A glutamate in a target loop, set between a proline and a leucine, is the landmark of this site, which also takes in a stretch rich in glycine and proline. The target is a multidrug ABC transporter ATP-binding protein from Micromonosporaceae, possibly a single domain of it, and the binder is a nanobody.

Target sequence: MALVAAATVRSDPSPPDIVGGPPMLTVRRAQRRFGRRVIFTDLDLDVPVGGRVFLGGSNGSGKTTLLRCLSGTLTLSAGQATVGGHPVGSLPARRLTGVCLAPEQGLYEKLSARENVALVARLRLPRRAVRPAVARVEAELDLTGYATVPVERCSAGMRARVSIARALVAEPALLLLDEPGRSLDDRSRLLLWQALDRRPELACVIASHLADDRGRCQSSLTLAATR

Starting nanobody: EVQLVESGGGVVQPGGSLRLSCAASGFTSSIKALSWVRQAPGKGPEWVSYILFRLGLKRYADSVKGRFTISRDNSKNTLYLQMNSLRPEDTALYYCAKPGSGESPGKFELSSQGTLVTVSS

Folding the sequences together gives this model.
């Protein structure tokens, strides 16, 4: 049974009480199950514009499953979630969402670091915006020294920075990060947080087990493992 | 230092229109989003609309959807709120605000003083 975050959901839609407007991410009574195994249920979460949520819990507690549901690569078994007012999985929601769920993996191995980032930029941005966007995230995450190197030749830390750059390049409104610090050295972790600090409007859900990461978030949601 | 100064309030009949402006000055490159907020007499603040600058994403409170339009003139660092089909319940002090940068989600880091909009016959 998943532990519900402290954020309280009103029973009916009504004018928001919060001065900052509706949340960027809204999750209402969400459930995901695989057969008889319930990964999480009755989960509520609001992430405001610019809010950062630490997603905690042990390995196997359902953090990655939740992030996959929010990204739209898995369907919720019950409940609903929206990004910027659009249902998760819809094209508008996906266009607002940056995803880094396996920073060491999921890159195109034969393509360079730059080519991996540029593929996402080309899919999401107008043609004229692609080169400036790629250049910006390359600088922020210090990729310039290996931008032309095929990812198969990159270290785990270098690959993790490429994955983060890829998630940011299209300037999302919501960022989903799964254990970004697992493969990052101290410098790469600093670059990540500096990049997020440059984007004060960016909402984030960050799955991690590190106390330092928790300290950089304003709120937390802890999932409990089910057996 | 960033300053936000609003204008355009006044008295208008129901069904009328007004356009509010919010001019930003100072270190405006730090502004990535702006909101319009209103506070009716004796009520708490109510969020009206926001725009995220990088994405051009605009959102509106249900109470104003279809009647109000937020826009931005990048060349003048000015935020606008076009208010059409005004109703007496739109009477409020309107101000623009910059969302906080992660310290307190849902709060504002900076706001203007406000311009009064009165909708009455």
């Amino acid at each position: 049974m998943a532990l519900v975050a402290a954020a309280t959901v009103r029973s009916d839609p009504s004018p928001p009480d919060i001065v900052g407007g509706p949340p960027m991410l809204t999750v209402r009574r969400a459930q995901r199950r695989f057969g008889r195994r319930v990964i999480f249920t009755d989960l509520d979460l609001d992430v405001p514009v610019g809010g950062r949520v630490f997603l905690g819990g042990s390995n196997g507690s359902g953090k990655t499953t939740l992030l996959r549901c929010l990204s739209g690569t898995l369907t919720l078994s019950a409940g609903q979630a929206t990004v910027g007012g659009h249902p998760v999985g819809s094209l508008p929601a996906r266009r607002l969402t940056g995803v880094c769920l396996a920073p060491e993996q999921g890159l195109y191995e034969k393509l360079s670091a730059r080519e991996n980032v540029a593929l996402v930029a080309r899919l999401r941005l107008p043609r004229r915006a692609v080169r400036p966007a790629v250049a910006r995230v390359e600088a922020e995450l210090d990729l310039t020294g290996y931008a032309t190197v095929p990812v198969e030749r990159c270290s785990a830390g270098m690959r993790a920075r490429v994955s983060i750059a890829r998630a940011l390049v299209a300037e999302p409104a919501l960022l989903l990060l799964d254990e970004p610090g697992r493969s990052l050295d101290d410098r790469s972790r600093l670059l990540l947080w500096q990049a997020l600090d440059r984007r004060p409007e960016l909402a984030c859900v960050i799955a991690s087990h590190l106390a330092d990461d928790r300290g950089r978030c304003q709120s937390s949601l802890t999932l409990a493992a089910t057996r | 230092e960033v300053q936000l100064v609003e204008s355009g309030g006044g008295v208008v009949q129901p069904g009328g229109s007004l356009r509010l402006s919010c001019a930003a000055s100072g270190f405006t490159s730090s502004i990535k989003a702006l909101s319009w907020v209103r506070q009716a007499p004796g009520k708490g603040p109510e969020w009206v609309s926001y725009i995220l600058f990088r994405l051009g994403l605009k959102r509106y409170a249900d109470s104003v959807k279809g009647r109000f339009t937020i826009s931005r003139d990048n060349s003048k660092n000015t935020l606008y709120l076009q208010m059409n089909s005004l109703r007496p319940e739109d009477t409020a002090l309107y101000y623009c605000a910059k969302p906080g940068s992660g310290e307190s989600p849902g709060k504002f880091e900076l706001s203007s003083q406000g311009t009064l909009v009165t909708v009455s016959s």

All structures and effects come from computational assessment of the interface, with nothing measured experimentally. Numbering runs sequentially along each chain and follows no antibody scheme. Each candidate carries a swap in the nanobody and is compared with the baseline, the best design so far.

## Leucine 55

Problem: What does an aromatic ring do in L55F?

Solution: L55F is expected to bind about as well as the baseline, so leucine stays. Both side chains rest against target E171, P172 and A173. The ring also reaches target L96, but binder K32 loses touch with target P200, and no net benefit emerges.

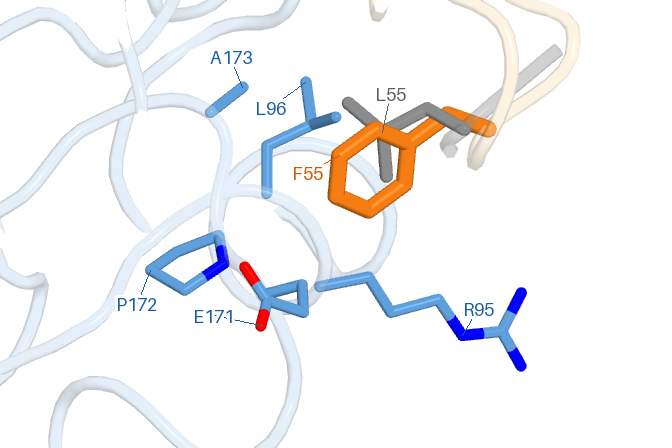
L55F near target L96, E171, P172 and A173, with the old binder laid onto the new pose, the old side chain gray, the new one orange and target residues blue. Throughout, dashed lines are the polar contacts of just the one model drawn; the text follows the consensus of the predictions, so the two can differ.

## Lysine 32

Problem: How does the shorter, neutral side chain of K32N fare?

Solution: With K32N, predicted binding is essentially unchanged, and the swap is dropped. Lysine lies against target P200 and E201, the landmark glutamate. Asparagine keeps only the E201 contact, in a shifted pose.

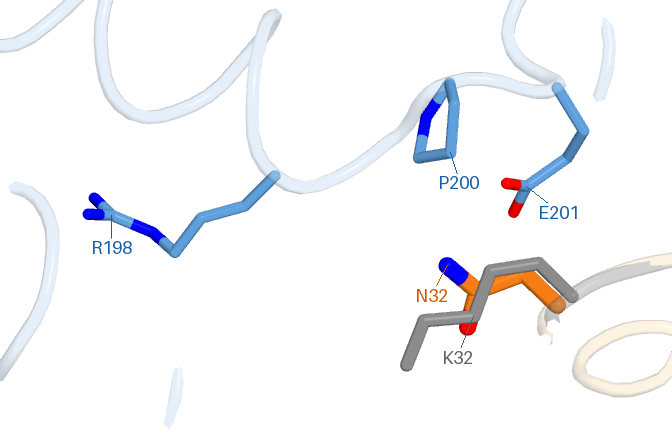
K32N beside target R198, P200 and E201.

## Glycine 106

Problem: What happens when G106Y adds a large side chain?

Solution: G106Y is expected to be neither a stronger nor a weaker binder, so glycine remains. A backbone hydrogen bond with target G20 gives way to tyrosine packing against target P48, apparently an even trade.

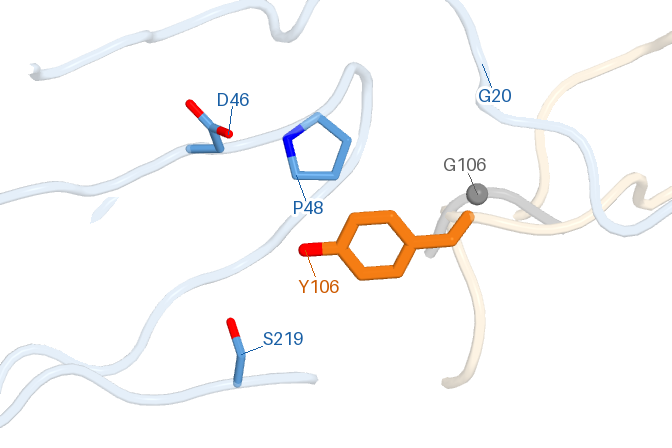
G106Y with target G20, D46, P48 and S219.

## Arginine 54

Problem: Does the charge removed by R54H matter?

Solution: R54H leaves expected binding about level and is not kept. Arginine forms a salt bridge with target E171 but sits near the target's positive R136 and R199. Histidine simply touches E171, so the lost attraction and relieved repulsion may cancel.

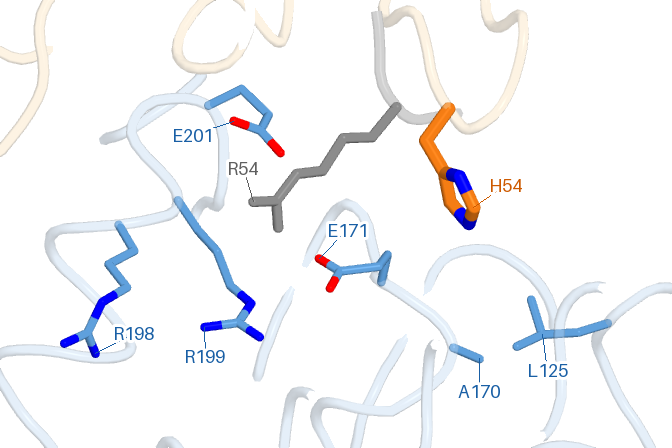
R54H among target L125, E171, R199 and E201.

## Tyrosine 50

Problem: What follows when Y50S removes a ring?

Solution: An equally good binder is expected from Y50S, and the baseline stands. Tyrosine leans on target V49, whereas serine only grazes target V19 and G20. New contacts elsewhere, including a salt bridge from binder R54 to target E201, may compensate.

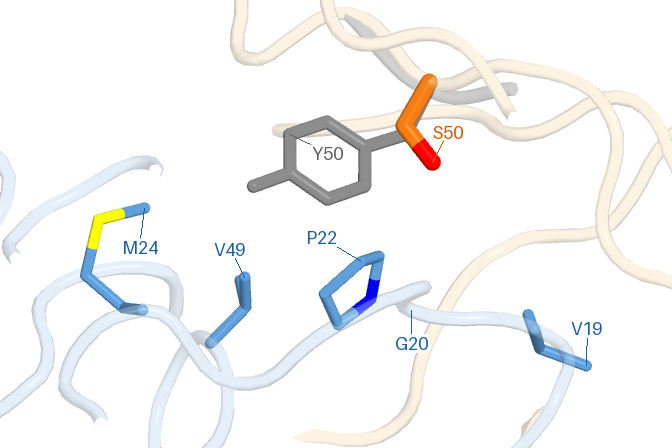
Y50S near target V19, G20, P22 and V49.

## Arginine 59 to glutamine

Problem: How does the neutral amide of R59Q compare?

Solution: R59Q is expected to be a weaker binder and is set aside. Arginine lies against target P22 and G84. Glutamine replaces that packing with a hydrogen bond to the G84 backbone, which seems to be worth less.

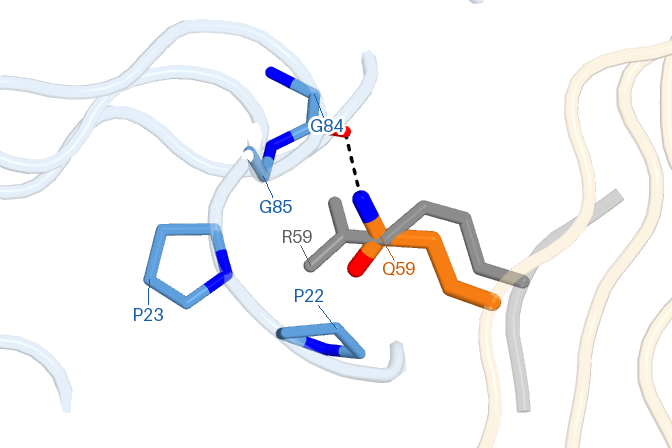
R59Q with target P22, P23, G84 and G85.

## Leucine 52 to glycine

Problem: What does L52G do by removing a side chain altogether?

Solution: A much weaker binder is expected from L52G, so leucine stays. Leucine sits against target E201, but the glycine candidate cannot be placed reliably, so its contacts offer no explanation. Lost packing or a looser backbone could be responsible.

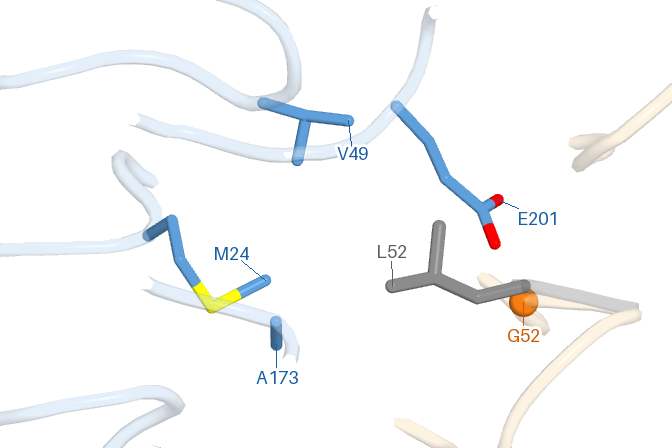
L52G with target M24, V49, A173 and E201.

## Arginine 59 to asparagine

Problem: Does the shorter amide of R59N suit this position?

Solution: R59N makes for a weaker predicted binder and is not adopted. Asparagine only brushes target P22 and G84, probably lacking the reach to cover them as arginine does.

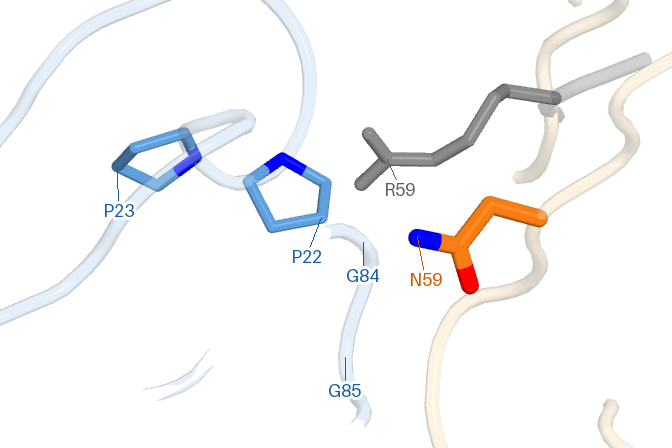
R59N beside target P22, P23, G84 and G85.

## Arginine 59 to serine

Problem: What about a small hydroxyl, as in R59S?

Solution: R59S is also expected to bind more weakly, and arginine remains. Serine makes no lasting contact with the target, and a new salt bridge between binder R54 and target E201 does not make up the difference. All three replacements lose both length and charge, though the contacts point to reach as the likelier cause.

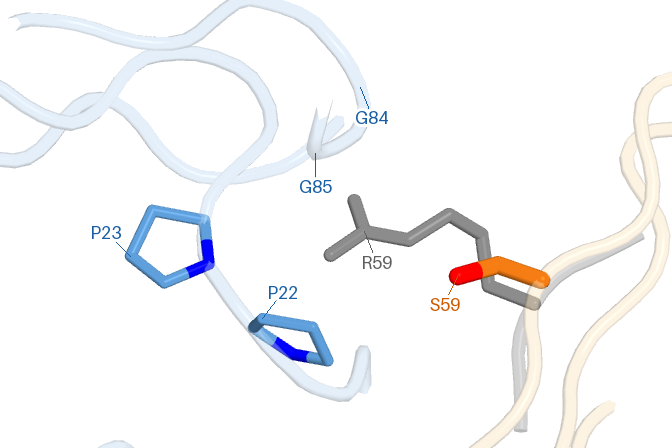
R59S near target P22, P23, G84 and G85.

## Leucine 110

Problem: Does moving a side-chain branch with L110I make a difference?

Solution: L110I is expected to be a stronger binder and becomes the baseline. Leucine has no settled contact, while isoleucine touches target D17 and their backbones form a hydrogen bond. The pose shifts, bringing binder Y50, L55 and L57 against target P22, L96 and M24 respectively, although binder F108 leaves target G20. The gain may owe as much to this wider nonpolar fit as to isoleucine's own contacts.

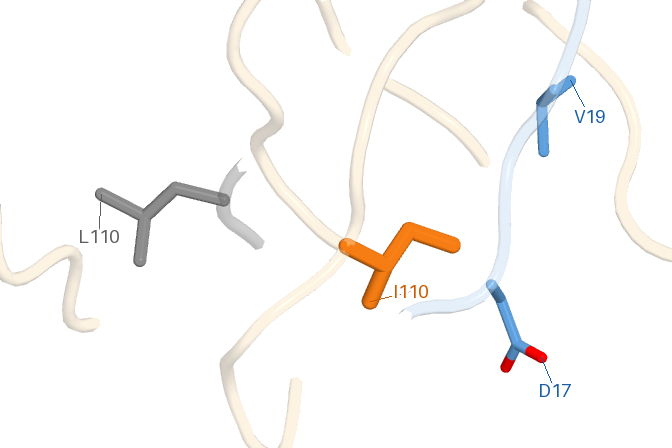
L110I beside target D17 and V19, with the old binder laid onto the new pose.

## Phenylalanine 108

Problem: What comes of trading a ring for a charge in F108R?

Solution: The expectation for F108R is a weaker binder, so phenylalanine stays. In the baseline its backbone forms a hydrogen bond with that of target V19, while arginine finds no stable partner. The pose moves, and binder Y50, L55 and K107 lose target P22, L96 and I18 respectively, suggesting that the ring helps seat the nanobody.

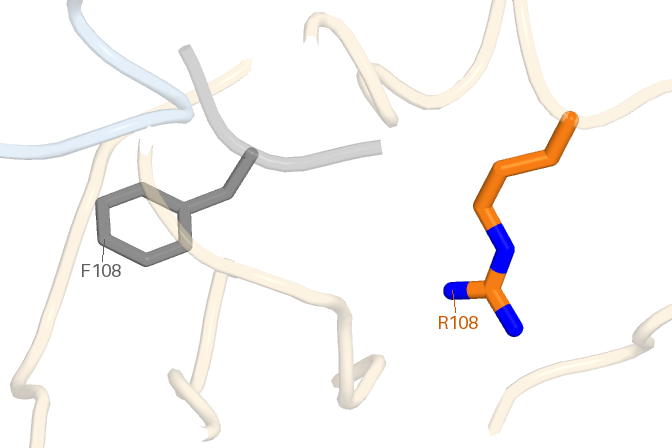
F108R, with the old binder laid onto the new pose and no target residue close enough to draw.

## Lysine 32 to arginine

Problem: How does K32R, which keeps the positive charge, compare?

Solution: K32R gives a stronger predicted binder and joins L110I in the baseline. Before the swap, lysine forms a salt bridge with target E171 and touches target E201. Arginine pairs with both glutamates, plausibly because its broad guanidinium group can span them. It also rests against target R199 despite their like charges, and binder L52 settles against E201.

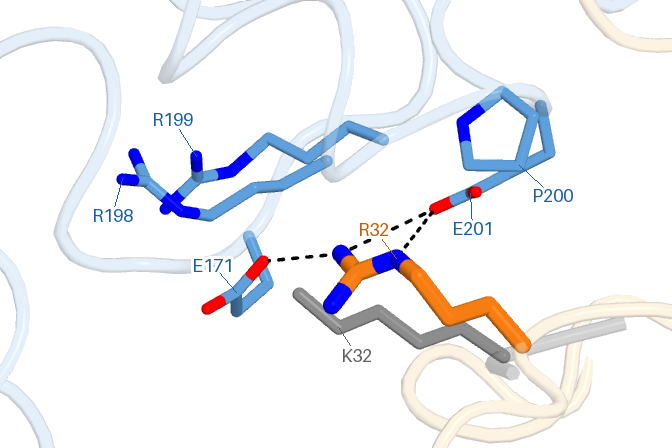
K32R among target E171, R199, P200 and E201.

## Leucine 52 to aspartate

Problem: What is the effect of the negative charge in L52D?

Solution: L52D is expected to be a weaker binder and is not carried forward. Leucine's packing against target E201 disappears, and aspartate holds no contact of its own, even as binder R32 gains hydrogen bonds to the target backbone. Repulsion from E201 may contribute, but the glycine result suggests that nonpolar bulk itself matters.

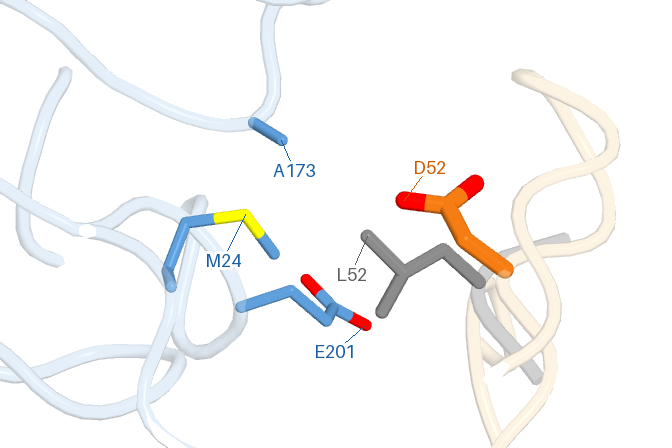
L52D near target M24, A173 and E201.

## Proline 105

Problem: What happens when P105R replaces a rigid ring with a long, charged side chain?

Solution: A stronger binder is expected from P105R, which becomes the baseline. Proline touches only target Q218. Arginine keeps that contact, adds packing against target G50, R52 and P200, and forms hydrogen bonds to the backbone of target G50, R199 and L202. These gains appear to outweigh the nearby positive charge of R52.

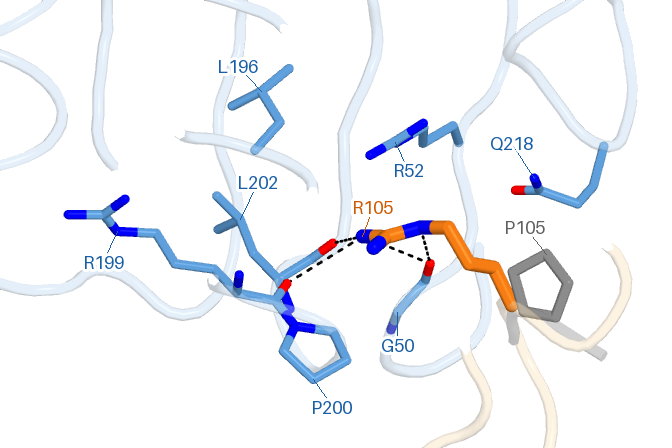
P105R among target G50, R52, R199, P200, L202 and Q218.

## What this target wants

The best design carries K32R+P105R+L110I and is expected to be a much stronger binder than the start, with a confidently modelled interface.

Final nanobody: EVQLVESGGGVVQPGGSLRLSCAASGFTSSIRALSWVRQAPGKGPEWVSYILFRLGLKRYADSVKGRFTISRDNSKNTLYLQMNSLRPEDTALYYCAKPGSGESRGKFEISSQGTLVTVSS

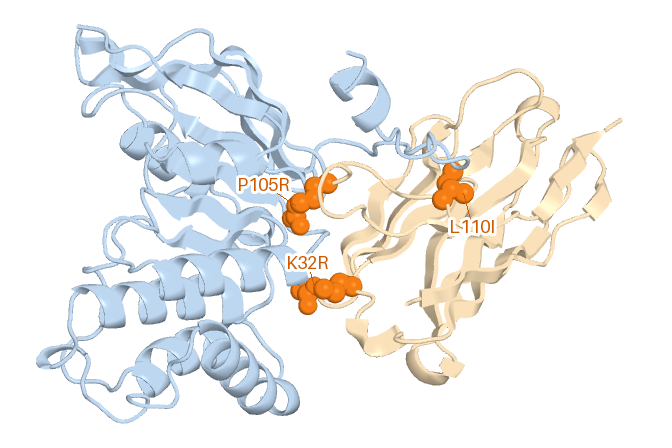
The whole final complex, with the target pale blue, the binder pale orange and the side chains of K32R+P105R+L110I as orange spheres.

The predictions favor arginine at three binder positions, apparently for different reasons: 32 pairs with target E171 and E201, 105 reaches the target backbone at G50, R199 and L202, and 59 covers target P22 and G84.

They also favor nonpolar side chains in the binder: leucine at 52 against target E201, phenylalanine at 108 beside target V19 and V49, and isoleucine at 110, which touches target P16 in the final model. Binder V37, W47 and L57 add further packing but are untested. Binder positions 50, 54, 55 and 106 each tolerate the one swap tried in the starting design.

The changes to avoid, as predicted, are shorter neutral side chains at 59, arginine at 108, and aspartate or especially glycine at 52.